Engineer: The target is ribosome-binding factor A from Candidatus Moranbacteria.

Target sequence: MRITKVNELLRKLLGEIMEREMSLKPGVFITIAKVDTSRDLRYTRMFISVFPEQEAHYVSETLKKELAKIQKHLYSKLHMKPMPKISFEIDKTAEEADKVEKILKELF

Starting minibinder sequence: SNEKKEVIAEIKNIMKQMQEVYDAGTPDAKEKAKELMQKLYDLAKKHEHILSDEGKEYLAILKEFLEDDDLDAYQVIFLGRLAGQAFIMDIENQ

Modelled complex:
């Protein structure tokens, strides 16, 4: 099974759900940078990019409040038990991630 | 359009049958699930012209799942229902 293809489908579905469920203050934007799903399909973690990056804490707190609604919305679309349990991680420093990625690319 | 509504209804029916196969839990669940995944692929392929470029990508992904012999019944059903929902979302957003 190509888990990367599963992650691609889930990222698109979860992106639409978050767009409908999330209500962020003006000037704050988020994207799902990637999704990581366990091989047994029981757990899915969203990796969230925040703009501007200074709003990462605000977004984290908002996502914690909305996660149950996002989970419920996913169930309403798939209607399957068990469903992957959704969690998230906020990338606080896109600059640091870019630095690490650049270093890794240069080692090859 | 009537074609889009009919295809969405057929996708939903296939997805419902997948859930019923999972709930029944019979020894042939994997075979039944793969047959339903094949039906979903055939339906989406027949109506490929109503899919966006992104929706056609979902079709290619579904074909890869069909060709994967290592999936168990739960995985086939979950992936089939996920693809079905992705098709519905694609068609509805046009």
């Amino acid at each position: 099974m190509r888990i990367t293809k599963v992650n691609e489908l889930l990222r698109k579905l979860l992106g639409e759900i978050m767009e409908r469920e999330m209500s962020l203050k003006p000037g704050v934007f988020i994207t799902i940078a990637k999704v990581d799903t366990s091989r047994d399909l029981r757990y899915t973690r969203m990796f969230i990019s925040v703009f501007p990056e200074q709003e990462a804490h605000y977004v984290s707190e908002t996502l914690k409040k909305e996660l149950a609604k996002i989970q419920k919305h996913l169930y309403s679309k798939l209607h399957m038990k068990p469903m992957p349990k959704i969690s998230f991680e906020i990338d606080k420093t896109a600059e640091e991630a870019d630095k690490v990625e650049k270093i890794l690319k240069e080692l090859f | 359009s009537n074609e889009k509504k009919e295809v969405i209804a057929e996708i939903k029916n296939i997805m419902k049958q997948m859930q019923e196969v999972y709930d029944a839990g019979t020894p042939d669940a994997k075979e039944k699930a793969k047959e339903l995944m094949q039906k979903l692929y055939d339906l989406a392929k027949k109506h490929e012209h109503i899919l966006s470029d992104e929706g056609k990508e979902y079709l290619a992904i579904l074909k890869e799942f069909l060709e994967d012999d290592d999936l168990d019944a739960y995985q086939v059903i979950f992936l089939g229902r996920l693809a079905g929902q992705a098709f519905i979302m694609d068609i509805e957003n046009q």

Analyst: Every structure here is computed rather than measured, as is every gain, loss or lack of change.

Engineer: The first step changes the binder's leucine 82 to lysine. What happens?

Analyst: It is strongly disfavored by the calculation. Leu82, on helix 4, rests against the target's Leu9, Leu10 and Leu78, and with lysine no reliable bound arrangement emerges. Burying a charge among leucines is probably too costly. The starting design remains the running best.

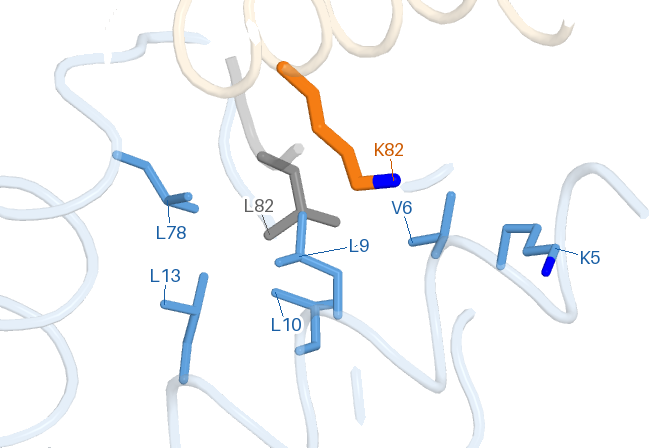
Leucine 82 to lysine near the target's Leu9, Leu10 and Leu78, with the old side chain gray, the new one orange and target residues blue. Throughout, dashed lines are the polar contacts of just the one model drawn; only those that persist from model to model count as bonds in the text.

Engineer: And arginine 81 to lysine, next door?

Analyst: That is predicted to be very helpful, and it becomes the running best. Both side chains hydrogen-bond to the backbone of the target's Leu78 and lie against its Met80, but lysine also packs against Leu78. Its slimmer tip may fit better, though the contacts change little for so large a gain.

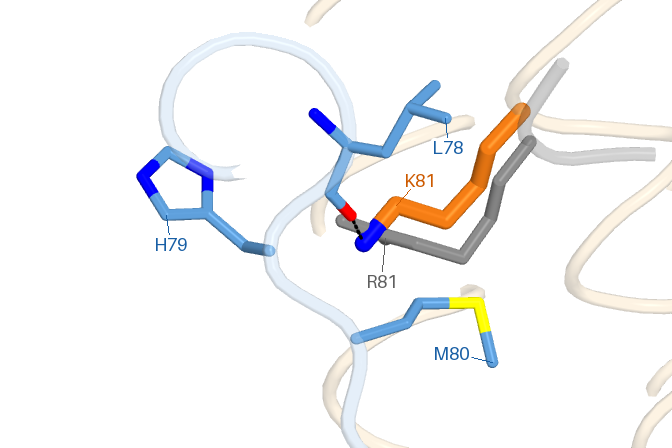
Arginine 81 to lysine beside the target's Leu78, His79 and Met80.

Engineer: What about glutamate 64 to aspartate together with leucine 82 to valine?

Analyst: The pair is predicted to be harmless but no improvement, so it is not kept. On helix 3, the shorter Asp64 loses the salt bridge to the target's Arg2 and only grazes Lys5. Val82 still reaches the target's Leu9, Leu10 and Leu13, and adds Leu78.

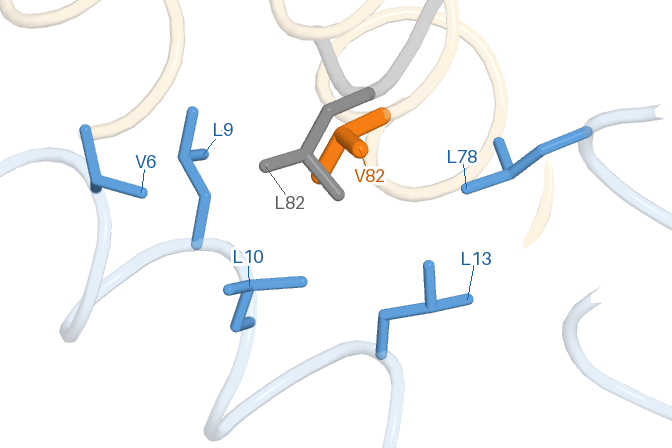
Leucine 82 to valine among the target's Leu9, Leu10, Leu13 and Leu78.

Engineer: Suppose phenylalanine 65 to tyrosine accompanies leucine 82 to valine.

Analyst: The calculation disfavors that combination. Phe65, on helix 3, covers the target's Lys5, Val6 and Leu9, whereas tyrosine lies against Arg2 and hydrogen-bonds to the backbone of Arg2 and Val6. Val82 stays among the target's leucines. The new hydrogen bonds may not repay the lost nonpolar packing, but two replacements cloud the cause.

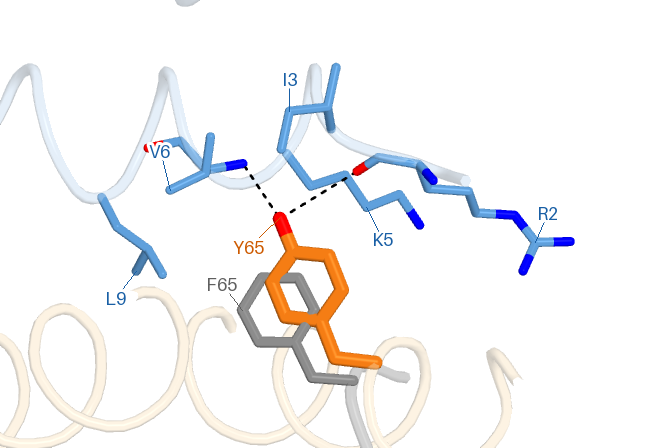
Phenylalanine 65 to tyrosine near the target's Arg2, Lys5, Val6 and Leu9.

Engineer: How does methionine 89 to lysine fare?

Analyst: It is predicted to be harmful. Met89, late in helix 4, lies against the target's Lys12, Leu13 and Glu16. Lysine forms a salt bridge with Glu16, but leaves the other two and approaches the target's positive Arg20. That repulsion may help cancel the bridge's benefit.

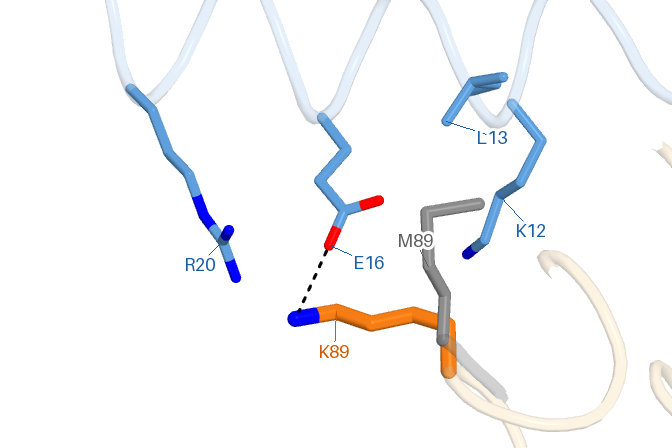
Methionine 89 to lysine near the target's Lys12, Leu13, Glu16 and Arg20.

Engineer: What does leucine 82 to valine do alone?

Analyst: The calculation is indifferent, so leucine stays. Valine keeps the target's Leu9 and Leu10 and trades Leu13 for Leu78, so a smaller nonpolar side chain seems adequate. This also points to Tyr65 as the likely liability in the earlier pair.

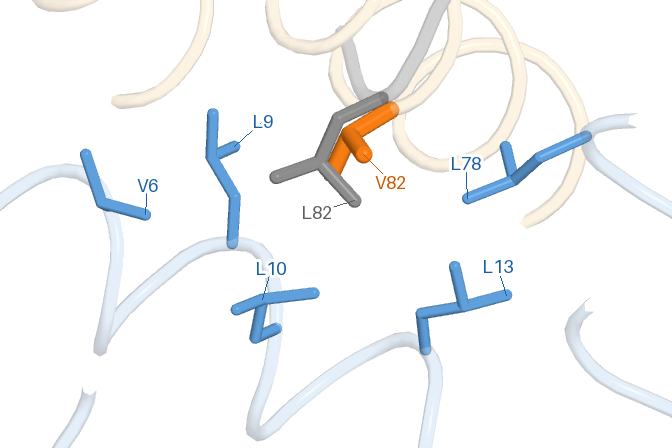
Leucine 82 to valine beside the target's Leu9, Leu10, Leu13 and Leu78.

Engineer: And asparagine 93 to lysine?

Analyst: No real change is predicted, and it is not adopted. At the end of helix 4, a hydrogen bond to the target's Glu16 becomes a salt bridge, but the new charge sits near the target's Lys12. Attraction and repulsion plausibly cancel.

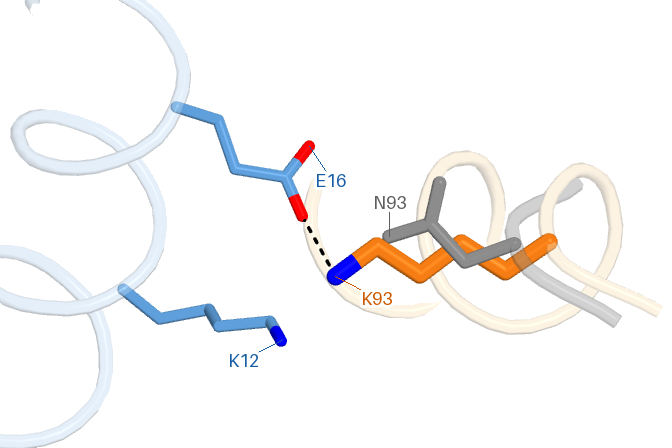
Asparagine 93 to lysine near the target's Lys12 and Glu16.

Engineer: What comes of phenylalanine 78 to aspartate?

Analyst: The calculation strongly disfavors it. Phe78, on helix 4, nestles among the target's Leu41, Leu78, Met80, Met83 and Pro84, and with aspartate the complex has no dependable predicted pose. A small charged group presumably leaves this greasy pocket unfilled while giving up its favorable contact with water.

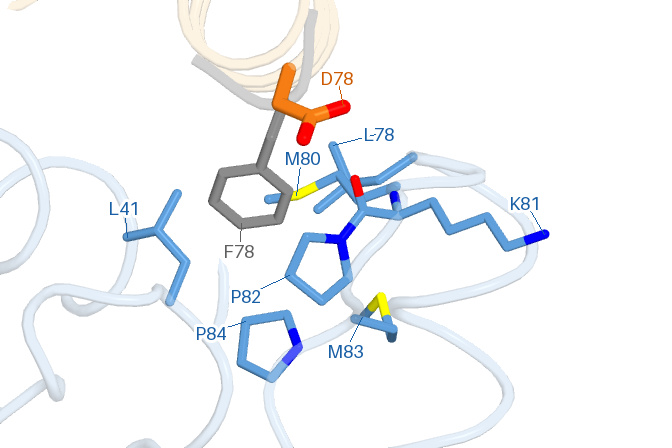
Phenylalanine 78 to aspartate amid the target's Leu41, Leu78, Met80, Met83 and Pro84.

Engineer: How about lysine 81 to threonine?

Analyst: It comes out neutral in the calculation, and lysine stays. Threonine keeps the contact with the target's Met80 but loses both the packing and the backbone hydrogen bond at Leu78. The binder's Gln19 and Tyr22 also shift along that target loop. Apparently neither the positive charge nor that bond is essential.

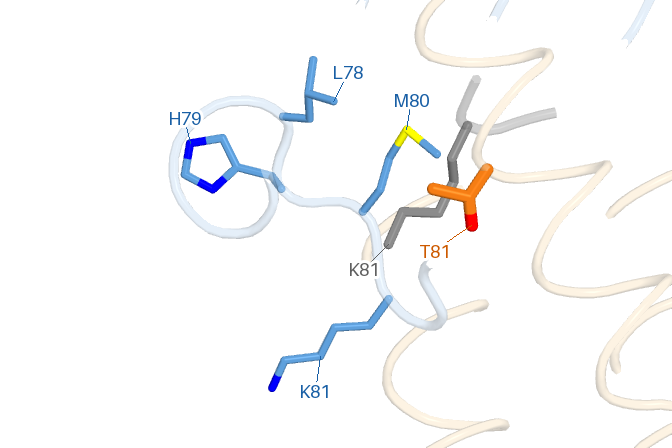
Lysine 81 to threonine beside the target's Leu78, His79 and Met80.

Engineer: What is the effect of glutamine 75 to glutamate?

Analyst: The prediction is that it is harmful. Gln75, on helix 4, lies against the target's Leu41, while glutamate instead forms a salt bridge with Arg2. The binder's Glu64 loses its own bridge to Arg2, and its Asp68 and Leu71 move from the target's Met1 to Arg2. The added charge seems to disturb existing contacts more than it adds to them.

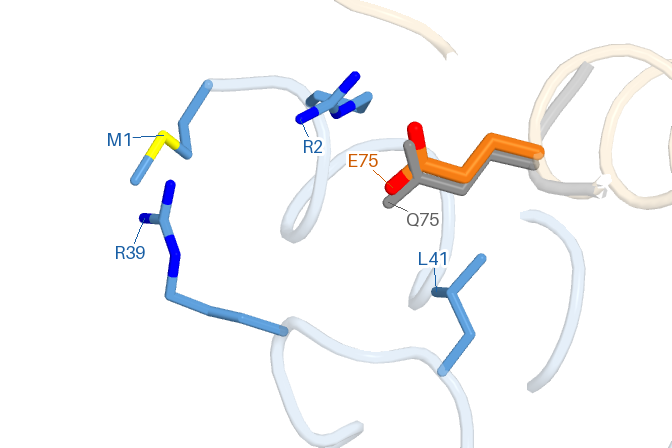
Glutamine 75 to glutamate near the target's Met1, Arg2 and Leu41.

Engineer: And alanine 83 to valine?

Analyst: This replacement is favored by the calculation and joins Lys81 in the running best. Either side chain, on helix 4, only brushes the target's Leu9. Elsewhere, the binder's Gln85 gains the target's Leu78, and Gln19 and Tyr22 shift toward the target's Lys81 and Pro82. Much the same shift accompanies the neutral Thr81, so the contacts do not clearly explain the gain.

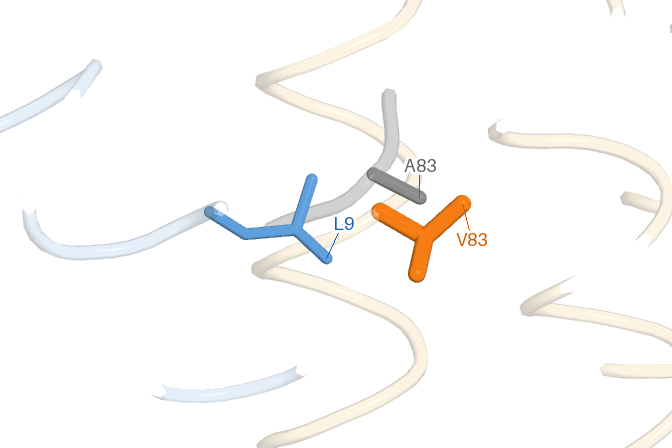
Alanine 83 to valine near the target's Leu9.

Engineer: What about tyrosine 74 to tryptophan?

Analyst: It is predicted to be harmless, without benefit, so tyrosine stays. Both rings, on helix 4, contact the target's Leu41, Arg42, Met80 and Pro82 and hydrogen-bond to the Pro82 backbone. Tryptophan also reaches Pro84, but the binder's Gln19 and Gln75 lose hydrogen bonds to the target's backbone, perhaps offsetting that.

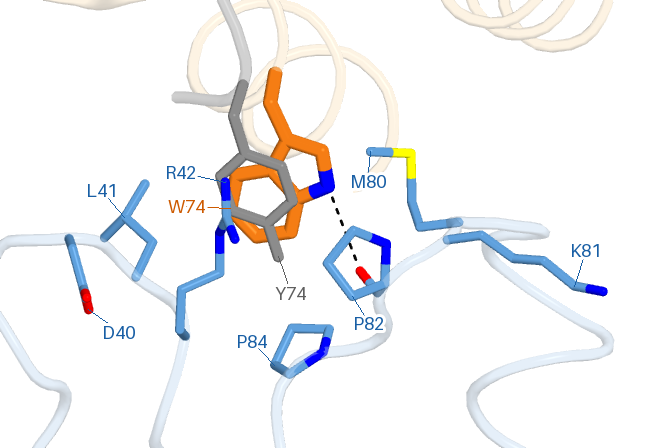
Tyrosine 74 to tryptophan beside the target's Leu41, Arg42, Met80, Pro82 and Pro84.

Engineer: How do isoleucine 77 to methionine and glutamine 94 to asparagine do together?

Analyst: The pair is predicted to be helpful, and both enter the running best. Met77, on helix 4, packs against the target's Met80 as isoleucine does, while neither residue at the binder's tail end holds a lasting target contact. Flexible methionine might settle better there, but the contacts show no clear cause, and neither replacement can be credited alone.

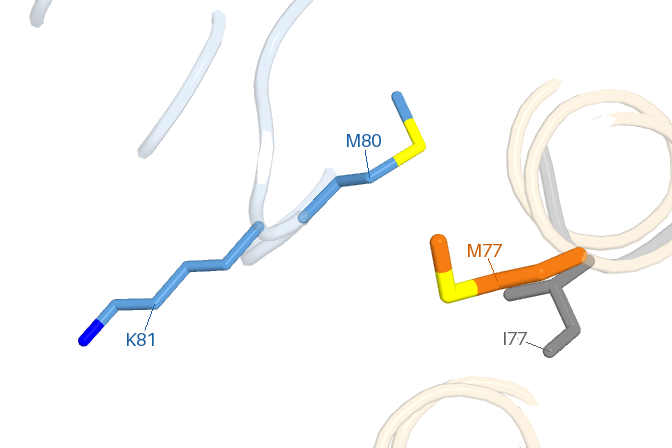
Isoleucine 77 to methionine near the target's Met80 and Lys81.

Engineer: And methionine 89 to aspartate?

Analyst: The calculation finds little difference, and methionine is retained. Aspartate gives up packing on the target's Leu13 and Glu16 and sits near Glu16's like charge, but forms a salt bridge with the target's Lys77. Lost packing alone therefore seems insufficient to explain lysine's poor result here, and which charges meet may matter more.

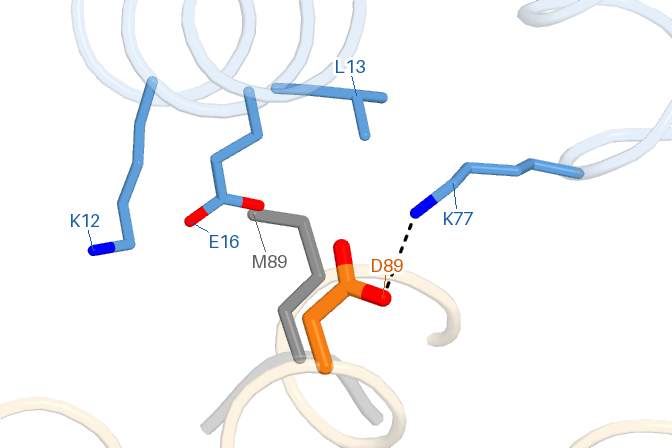
Methionine 89 to aspartate near the target's Leu13, Glu16 and Lys77.

Engineer: What happens with lysine 81 to arginine?

Analyst: Restoring arginine is predicted to be very harmful. It keeps the backbone hydrogen bonds to the target's Leu78 and His79 and the Met80 contact, but packs against His79 instead of Leu78, which the binder's Met15 also loses. Since threonine is tolerated without packing on Leu78, arginine's bulky tip is the likelier problem.

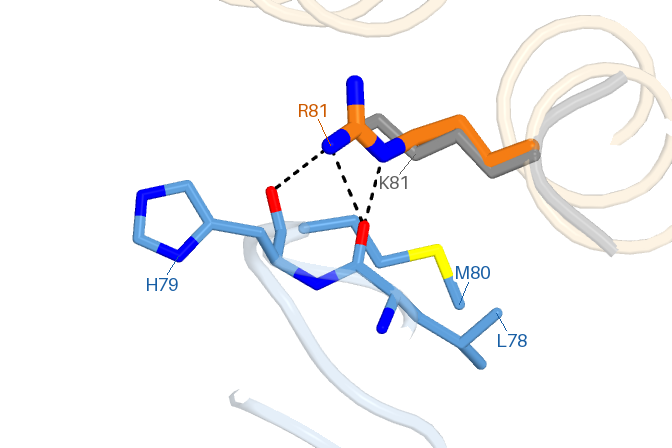
Lysine 81 to arginine beside the target's Leu78, His79 and Met80.

Engineer: And leucine 82 to tyrosine?

Analyst: That is heavily disfavored by the calculation. Leucine here contacts the target's Val6, Leu9 and Leu10. Tyrosine keeps Leu10 but leaves the other two for Leu13, Leu78 and Met80, and the binder's Phe65 loses the target's Met1. The ring and its polar hydroxyl probably fit badly in a site that accepts leucine or valine.

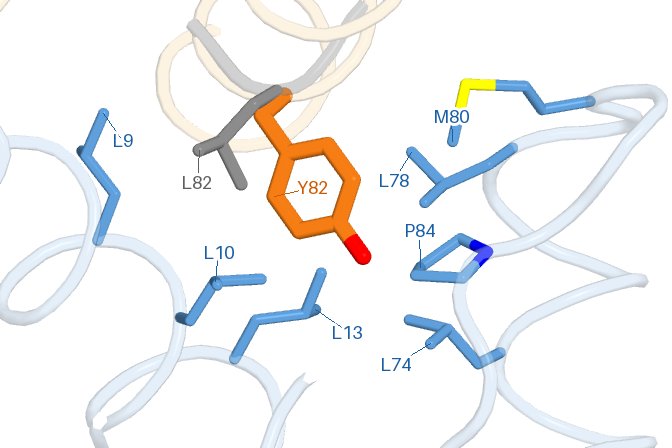
Leucine 82 to tyrosine among the target's Leu9, Leu10, Leu13, Leu78 and Met80.

Engineer: Which design is best overall?

Analyst: The one carrying arginine 81 to lysine, alanine 83 to valine, isoleucine 77 to methionine and glutamine 94 to asparagine. The calculation strongly favors it over the start and models its interface with confidence.

Final sequence: SNEKKEVIAEIKNIMKQMQEVYDAGTPDAKEKAKELMQKLYDLAKKHEHILSDEGKEYLAILKEFLEDDDLDAYQVMFLGKLVGQAFIMDIENN

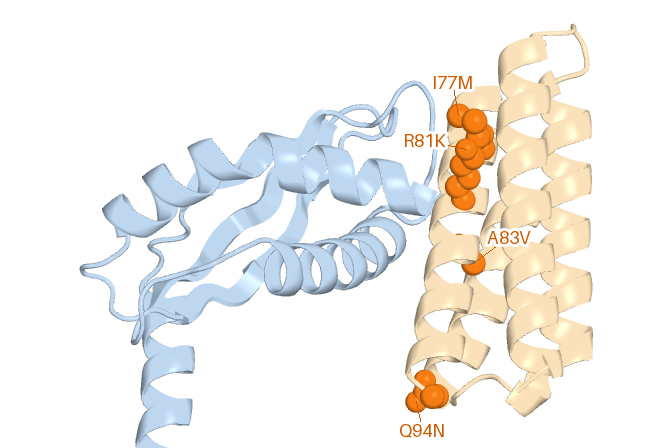
The whole final complex, with the target pale blue, the binder pale orange and side chains that differ from the start as orange spheres.

Engineer: So what does this target want from a binder?

Analyst: The predictions favor a nonpolar core on binder helix 4: phenylalanine at 78, facing the target's Leu41, Met80 and Pro84, and leucine or valine at 82, facing its Leu9 and Leu10. Around that core they favor lysine or threonine at 81, valine at 83, tyrosine or tryptophan at 74, glutamine at 75 and, probably, phenylalanine at 65. Methionine at 77 is supported only together with asparagine at 94, while position 89 accepts methionine or aspartate.

They argue against burying charge at binder positions 78 or 82, and against tyrosine at 82, arginine at 81, glutamate at 75 and lysine at 89. New salt bridges around the rim bring no predicted gain in these steps, so preserving the nonpolar fit comes first.